# Side-chain edits to a minibinder against TonB

A lysine on a loop of the energy transducer TonB, from Alteromonadales, was the most distinctive residue of the site studied here, lying across the sheet of a 93-residue minibinder. All structures and binding outcomes described below were computed, and none should be taken as an experimental measurement.

Target sequence: MKNVILITMLSLVLGACASSDTAQVVDEAPIKYKDLSLKDQRDLVKEYWVVEKRQEPKYPLAAAKKGLSGCVDLIVGINQDGKTSGYKVKNSYPKGVFDNHAAASLKKWKWSATEGNIDRTPVLTSIQLDFMVSGAKNAKEAKSKCGWDYKV

Starting design: MDYNLDSAEREEKDGITYFYANFKVSDGNPIYVLDVVDDFLEFLRKKGYKFSEDNVSFSASEDGMVTIAIYDDDGNLLIEGFFQFDDAILLLQ

Modelled complex:
Amino acid sequence: MKNVILITMLSLVLGACASSDTAQVVDEAPIKYKDLSLKDQRDLVKEYWVVEKRQEPKYPLAAAKKGLSGCVDLIVGINQDGKTSGYKVKNSYPKGVFDNHAAASLKKWKWSATEGNIDRTPVLTSIQLDFMVSGAKNAKEAKSKCGWDYKV
Amino acid sequence: MDYNLDSAEREEKDGITYFYANFKVSDGNPIYVLDVVDDFLEFLRKKGYKFSEDNVSFSASEDGMVTIAIYDDDGNLLIEGFFQFDDAILLLQ
Repeated sequence: MKNVILITMLSLVLGACASSDTAQVVDEAPIKYKDLSLKDQRDLVKEYWVVEKRQEPKYPLAAAKKGLSGCVDLIVGINQDGKTSGYKVKNSYPKGVFDNHAAASLKKWKWSATEGNIDRTPVLTSIQLDFMVSGAKNAKEAKSKCGWDYKV
Repeated sequence: MDYNLDSAEREEKDGITYFYANFKVSDGNPIYVLDVVDDFLEFLRKKGYKFSEDNVSFSASEDGMVTIAIYDDDGNLLIEGFFQFDDAILLLQ
């Protein structure tokens, strides 16, 4: 009588021992990105990803004819495929003028994983894209807002 | 004019009109990208295309390609031109 009970309990225990042999996919949440977008972390991106293909943004004709220069500073996700997986405009000048053009360019960029990035770790990085026309009417403000005063 | 727009190759795909042309540049003169854009827009107007200049954007590549895109007011691409200038220096202004 007790042996039959033990055999039945062993059959039930097989289901309870799944914790070591089964991956519990409880969290199908978005992939965790390593945040390298902060000022003191931006140089570390080169340890994970290097630019393979750079796409220049298109310039809005109206902005060019108005003599407007500016910049867009973005937080950009690099996914495991070395592609842009998302962005957030952190700052832009003039506000709203170049944002969509900057984002559209970054969507066409490609990165190669470095030799040390065996796992192809996805990262967040910070990228500024500059939009420059010669003799811009807003040149002084653009230089100040976009940090061009220190590009000697 | 330091270049001539040859007959454009036109392609219609998915409601978008594409234009393609190659150009040879006279005697090493630089090509001003805004002049190329203005010339293309004038060509389109003469052909009866309707668009707003507020919806035009352009780019220039290191290999001598000027790309001009025209969108509708909803941000959908309507017209795109790809203009290659071999052996040219492209200047934004």

That lysine, target Lys58, rested against binder Ser57, Ser59, Thr67 and Ala69 and formed a salt bridge with binder Glu80. Beside it, the binder's fourth strand paired with the backbone of target Tyr59 and Leu61. Each candidate was made by editing the best binder so far, called the template, and was compared with it.

## 1. Leu92 to Trp

Leu92, which lay near the binder's C-terminus against target Val133, was changed to Trp. The candidate was expected to be a weaker binder. The pose shifted and the indole met target Tyr59 instead, suggesting that it was too bulky for the leucine's place.

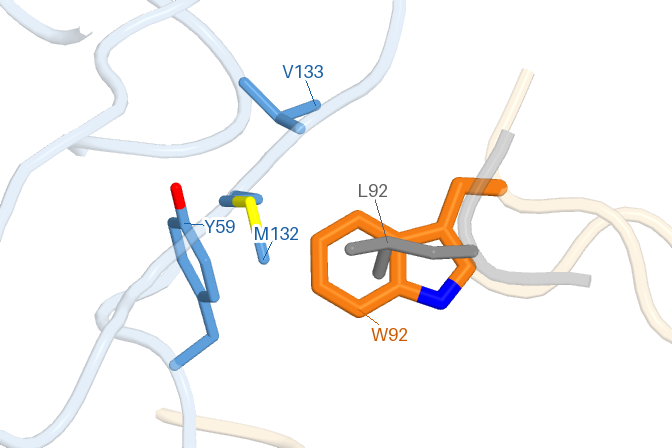
Leu92 to Trp near target Tyr59, Met132 and Val133, with the old side chain gray, the new one orange and target residues blue. Throughout, dashed lines are the polar contacts of just the one model drawn; the text counts only contacts that most of the models share.

## 2. Glu53 to Phe

Binder Glu53, a loop residue salt-bridged to target Lys65, became Phe. This edit was predicted to be neutral and was not kept. In a shifted pose, the ring lay against target Leu61, Ala62 and Lys65, so nonpolar contact may have roughly repaid the lost charge pair.

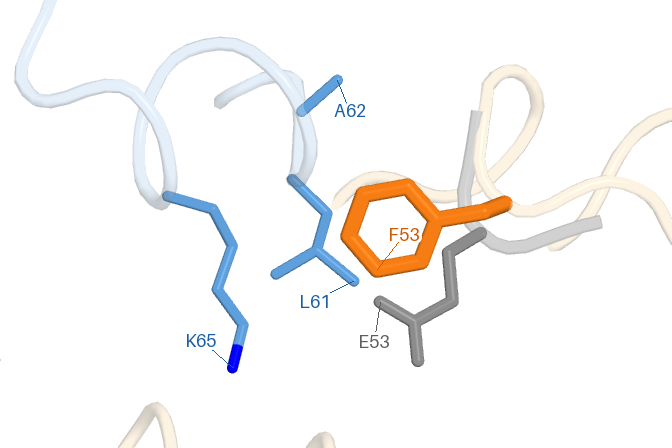
Glu53 to Phe beside target Leu61, Ala62 and Lys65.

## 3. Val37 to Met and Leu92 to Phe

Met replaced Val37, which touched target Leu61 from the binder's first helix, and Phe replaced Leu92 beside target Val133. Together they were computed to be unfavorable. Both residues kept their partners, but the binder moved, perhaps to accommodate one or both larger side chains.

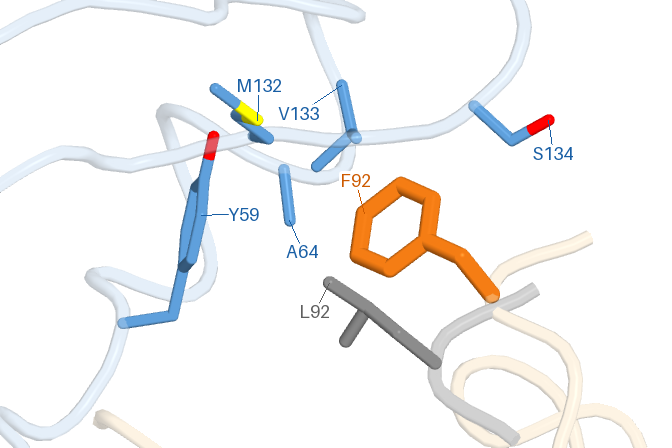
Leu92 to Phe with target Tyr59, Val133 and Ser134.

## 4. Phe58 to Trp

Binder Phe58 hydrogen-bonded to target Tyr59 through the backbone and nestled among target Tyr59, Leu61 and Ala64. Changing it to Trp was predicted to be strongly deleterious. No reliable binding arrangement emerged, probably because the indole exceeded the space available.

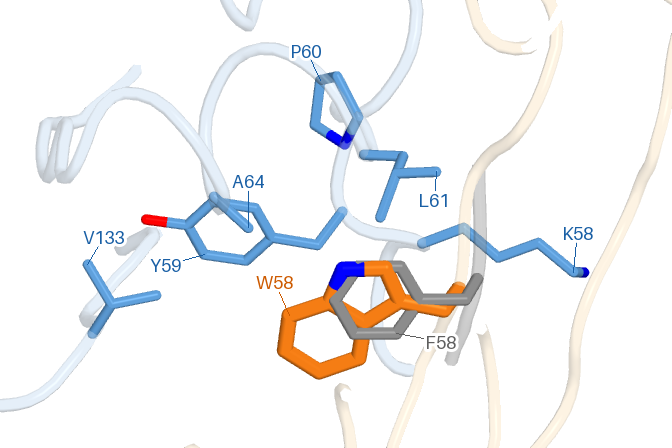
Phe58 to Trp among target Tyr59, Leu61 and Ala64.

## 5. Ser57 to Asn and Ser59 to Asp

Ser57 and Ser59, both touching target Lys58 from the fourth strand, became Asn and Asp, respectively. A weaker binder was expected. Both still met the lysine in an altered pose, and Asn57 gained a hydrogen bond to target His101. These contacts did not explain the decline.

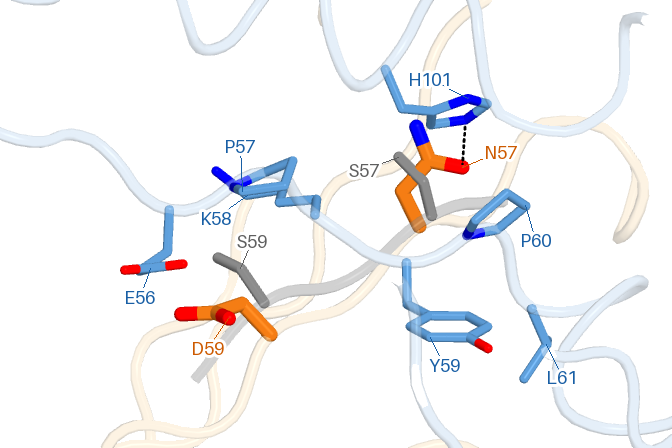
Ser57 to Asn and Ser59 to Asp around target Lys58 and His101.

## 6. Ser57 to Glu and Phe58 to Thr

This candidate placed Glu at Ser57, next to target Lys58, and Thr at Phe58, which contacted target Tyr59, Leu61 and Ala64. The combination was computed to be highly unfavorable, and the binder could not be placed with confidence. Loss of the aromatic ring was a plausible cause, although the pair did not isolate it.

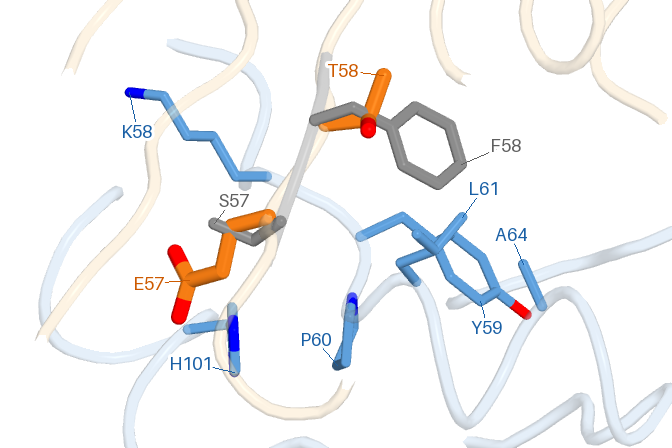
Phe58 to Thr and Ser57 to Glu, laid onto the template's pose, near target Lys58, Tyr59, Leu61 and His101.

## 7. Phe58 to Tyr

Phe58 to Tyr added a hydroxyl to the ring held by target Tyr59, Leu61 and Ala64. The edit was predicted to be deleterious. Local contacts survived, but the pose changed and binder Leu92 left target Val133. The largely nonpolar niche may have had no easy place for the hydroxyl.

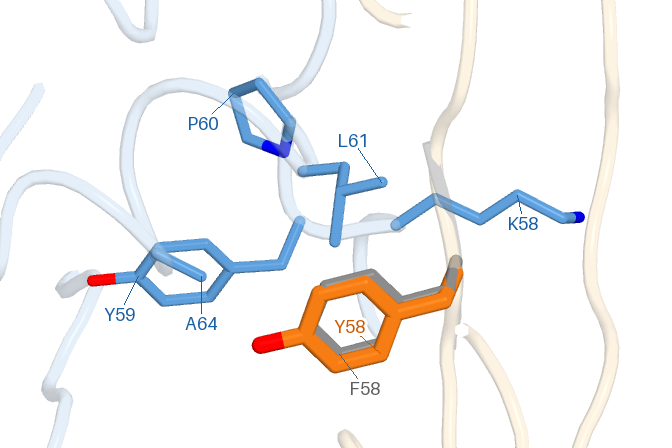
Phe58 to Tyr against target Tyr59, Leu61 and Ala64.

## 8. Phe58 to Ile and Leu92 to Phe

Ile replaced Phe58 in the same niche, while Phe replaced Leu92 at target Val133. The result was expected to be a much weaker binder, and its position on the target was uncertain. Ile may have filled the niche poorly, though the ring at position 92 could also have contributed.

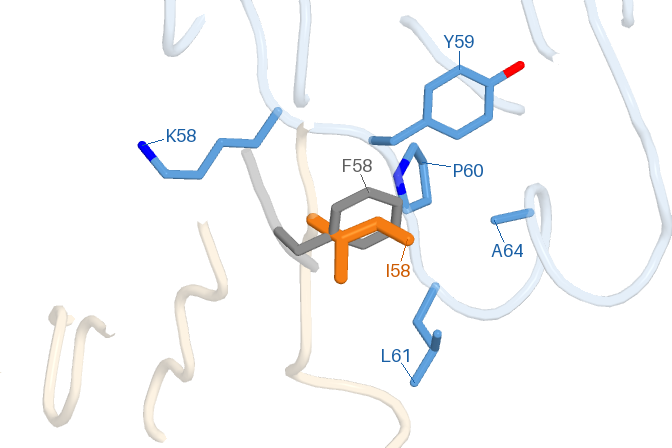
Phe58 to Ile with target Tyr59, Leu61 and Ala64.

## 9. Glu53 to Tyr and Ala69 to Arg

Glu53, the partner of target Lys65, became Tyr, and Ala69, touching target Lys58 from the fifth strand, became Arg. The pair was computed to be very unfavorable and yielded no dependable complex. Removing an acid near one lysine while adding a base near another likely worsened the electrostatics.

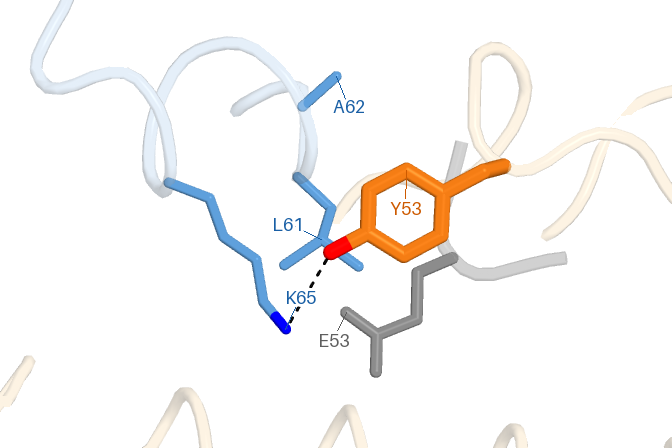
Glu53 to Tyr near target Leu61, Ala62 and Lys65.

## 10. Ser57 to Glu

Ser57, in contact with target Lys58, was changed to Glu alone. This was predicted to be beneficial, and the candidate replaced the starting design as the template. Glu57 stayed against the lysine and hydrogen-bonded to target His101, while a shift in pose took binder Thr67 off the lysine. Asn had also reached His101 in candidate 5, so the advantage may have come from negative charge near Lys58. The result also pointed to Phe58 to Thr as the problem in candidate 6.

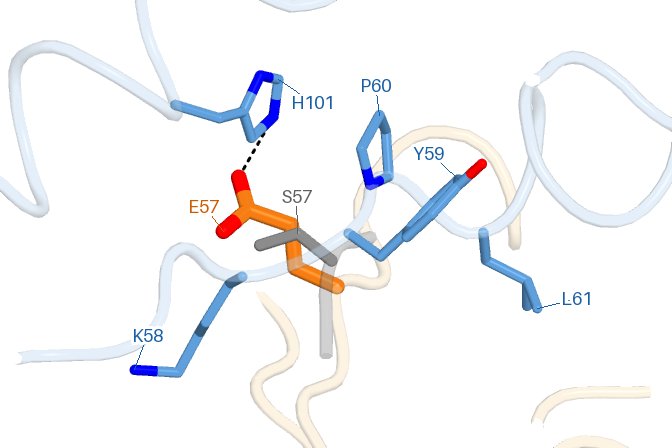
Ser57 to Glu beside target Lys58 and His101.

## 11. Glu57 to Arg and Ser59 to Thr

Arg replaced Glu57, which engaged target Lys58 and His101, and Thr replaced Ser59, another neighbor of that lysine. A far weaker binder was expected. No convincing pose was found, possibly because the arginine and lysine repelled each other.

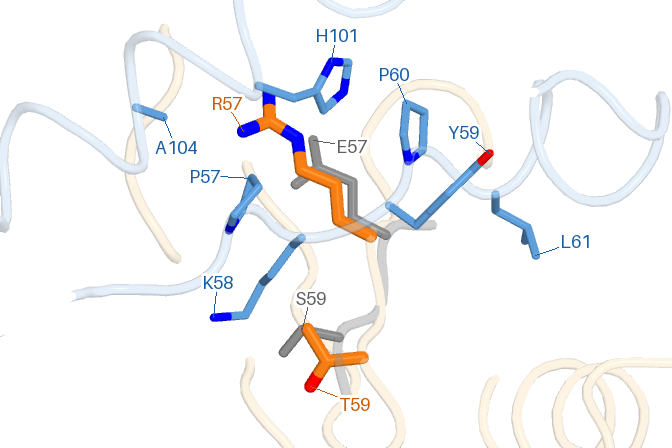
Glu57 to Arg and Ser59 to Thr near target Pro57, Lys58 and His101.

## 12. Leu92 to Tyr and Gln93 to Ile

In the template, Leu92 touched target Tyr59 and Val133 and shared a backbone hydrogen bond with target Ser134, against which binder Gln93 rested. Changing them to Tyr and Ile, respectively, was predicted to be strongly deleterious. As the binder moved, Tyr92 retained only target Tyr59 and Ile93 merely grazed Ser134, suggesting that the terminus had lost its hold.

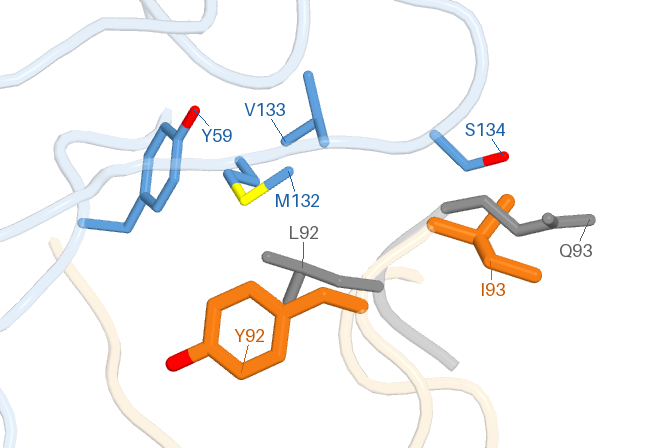
Leu92 to Tyr and Gln93 to Ile with target Tyr59, Val133 and Ser134.

## 13. Glu57 to Arg

Glu57, the contact for target Lys58 and His101, became Arg with no other edit. This was computed to be highly unfavorable and left the pose unresolved. Arg was therefore enough to account for candidate 11, consistent with repulsion from the target lysine.

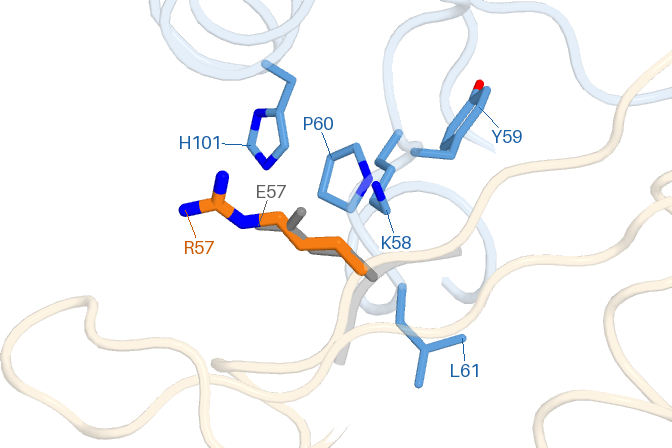
Glu57 to Arg next to target Lys58 and His101.

## 14. Asn4 to Asp and Pro30 to Lys

Asn4 in the first strand became Asp, and Pro30 in the third became Lys; neither had made lasting contact with the target. The candidate was expected to be a stronger binder and became the template. The new residues also lacked steady contacts, but binder Leu34 now reached target Ala64. Removing a proline may have let the strand and adjoining helix settle, although the edits were not tested separately.

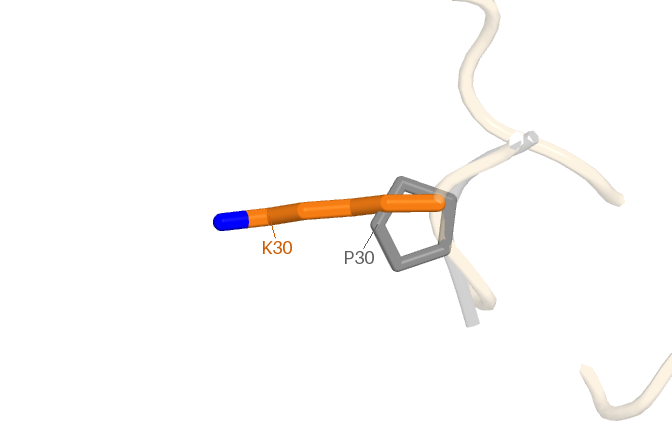
Pro30 to Lys, with no target residue close enough to be drawn.

## 15. Val56 to Trp and Ala60 to Arg

Trp replaced Val56, which held target Leu61 through packing and a backbone hydrogen bond, and Arg replaced Ala60, which only brushed target Glu56. These edits were predicted to be severely deleterious. No trustworthy complex resulted, perhaps because bulk at either end of the fourth strand obstructed its pairing with the target.

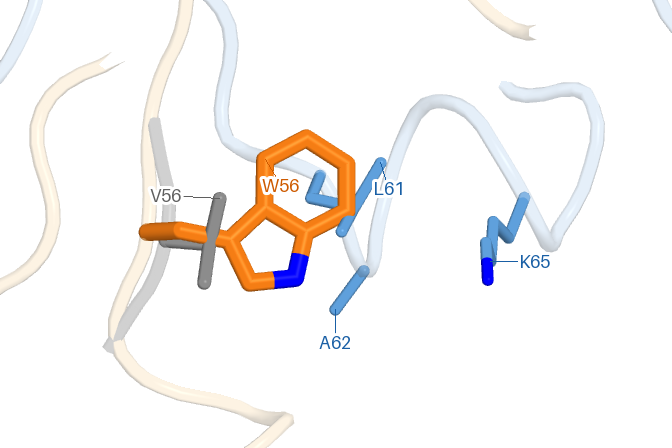
Val56 to Trp, laid onto the template's pose, near target Leu61, Ala62 and Lys65.

## 16. Phe58 to Ile and Leu92 to Ile

Ile replaced both Phe58, among target Tyr59, Leu61 and Ala64, and Leu92, at target Val133 and Ser134. The outcome was computed to be very unfavorable. Ile92 preserved the leucine's contacts, whereas Ile58 kept its backbone bond but fell short of Ala64, suggesting an underfilled niche.

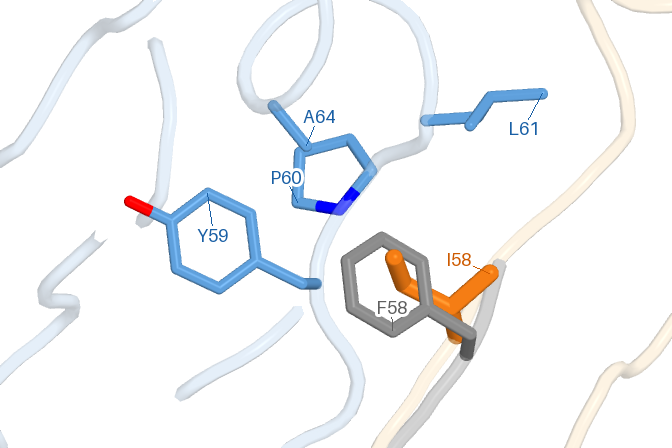
Phe58 to Ile beside target Tyr59, Pro60, Leu61 and Ala64.

## 17. Tyr32 to Ser and Leu92 to Ile

Tyr32, a third-strand residue with no persistent target contact, became Ser, and Leu92, at target Val133 and Ser134, became Ile. The pair was predicted to be beneficial, and both edits were kept. Ser32 remained off the interface, while Ile92 retained the earlier contacts and added a hydrogen bond from its backbone to Ser134. Either edit could have supplied the gain, but the tolerance of Ile92 further implicated Phe58 to Ile in candidate 16.

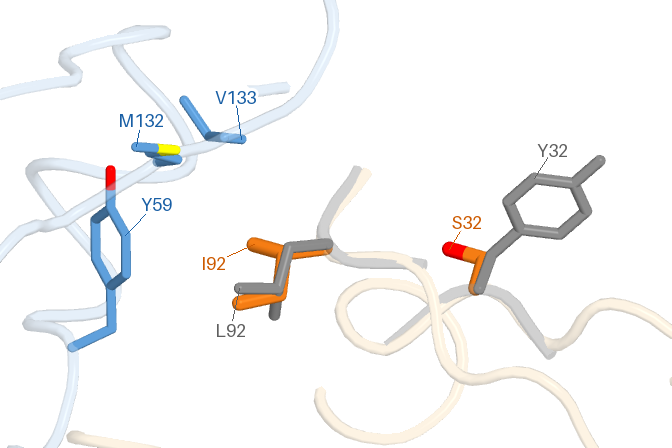
Leu92 to Ile and Tyr32 to Ser, shown with target Tyr59, Met132 and Val133.

## The final design and the preferences of the site

Candidate 17 was the best overall and was expected to be a much stronger binder than the starting design. It carried Asn4 to Asp, Pro30 to Lys, Tyr32 to Ser, Ser57 to Glu and Leu92 to Ile, and its modelled interface was confident.

Final design: MDYDLDSAEREEKDGITYFYANFKVSDGNKISVLDVVDDFLEFLRKKGYKFSEDNVEFSASEDGMVTIAIYDDDGNLLIEGFFQFDDAILLIQ

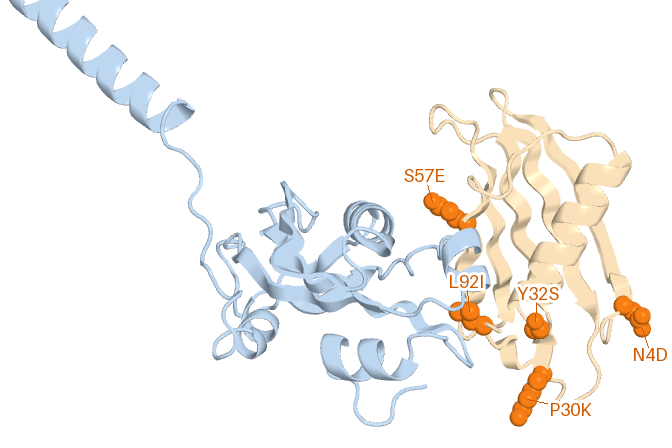
The final complex, with the target pale blue, the binder pale orange and side chains that differ from the start as orange spheres.

The predictions favored a binder whose Val56 and Phe58 paired with the backbone of target Leu61 and Tyr59, with binder Leu34 and Val37 adding nonpolar contact. Phe suited position 58 best: Trp and Tyr each fared worse, as did every candidate containing Ile or Thr there. Acidic side chains complemented the target lysines, with binder Glu57 and Glu80 at Lys58 and binder Asp38 and Glu53 at Lys65, although Phe served about equally at position 53. At binder position 92, an aliphatic Ile or Leu suited target Val133 and Ser134.

The predictions disfavored Arg at binder position 57 and aromatic residues at 92, though only Trp was tested there alone. On the less certain evidence of paired edits, they also argued against Arg at 69 and bulky residues at 56 or 60. Positions outside the interface merited attention too, since edits there accompanied the later predicted gains.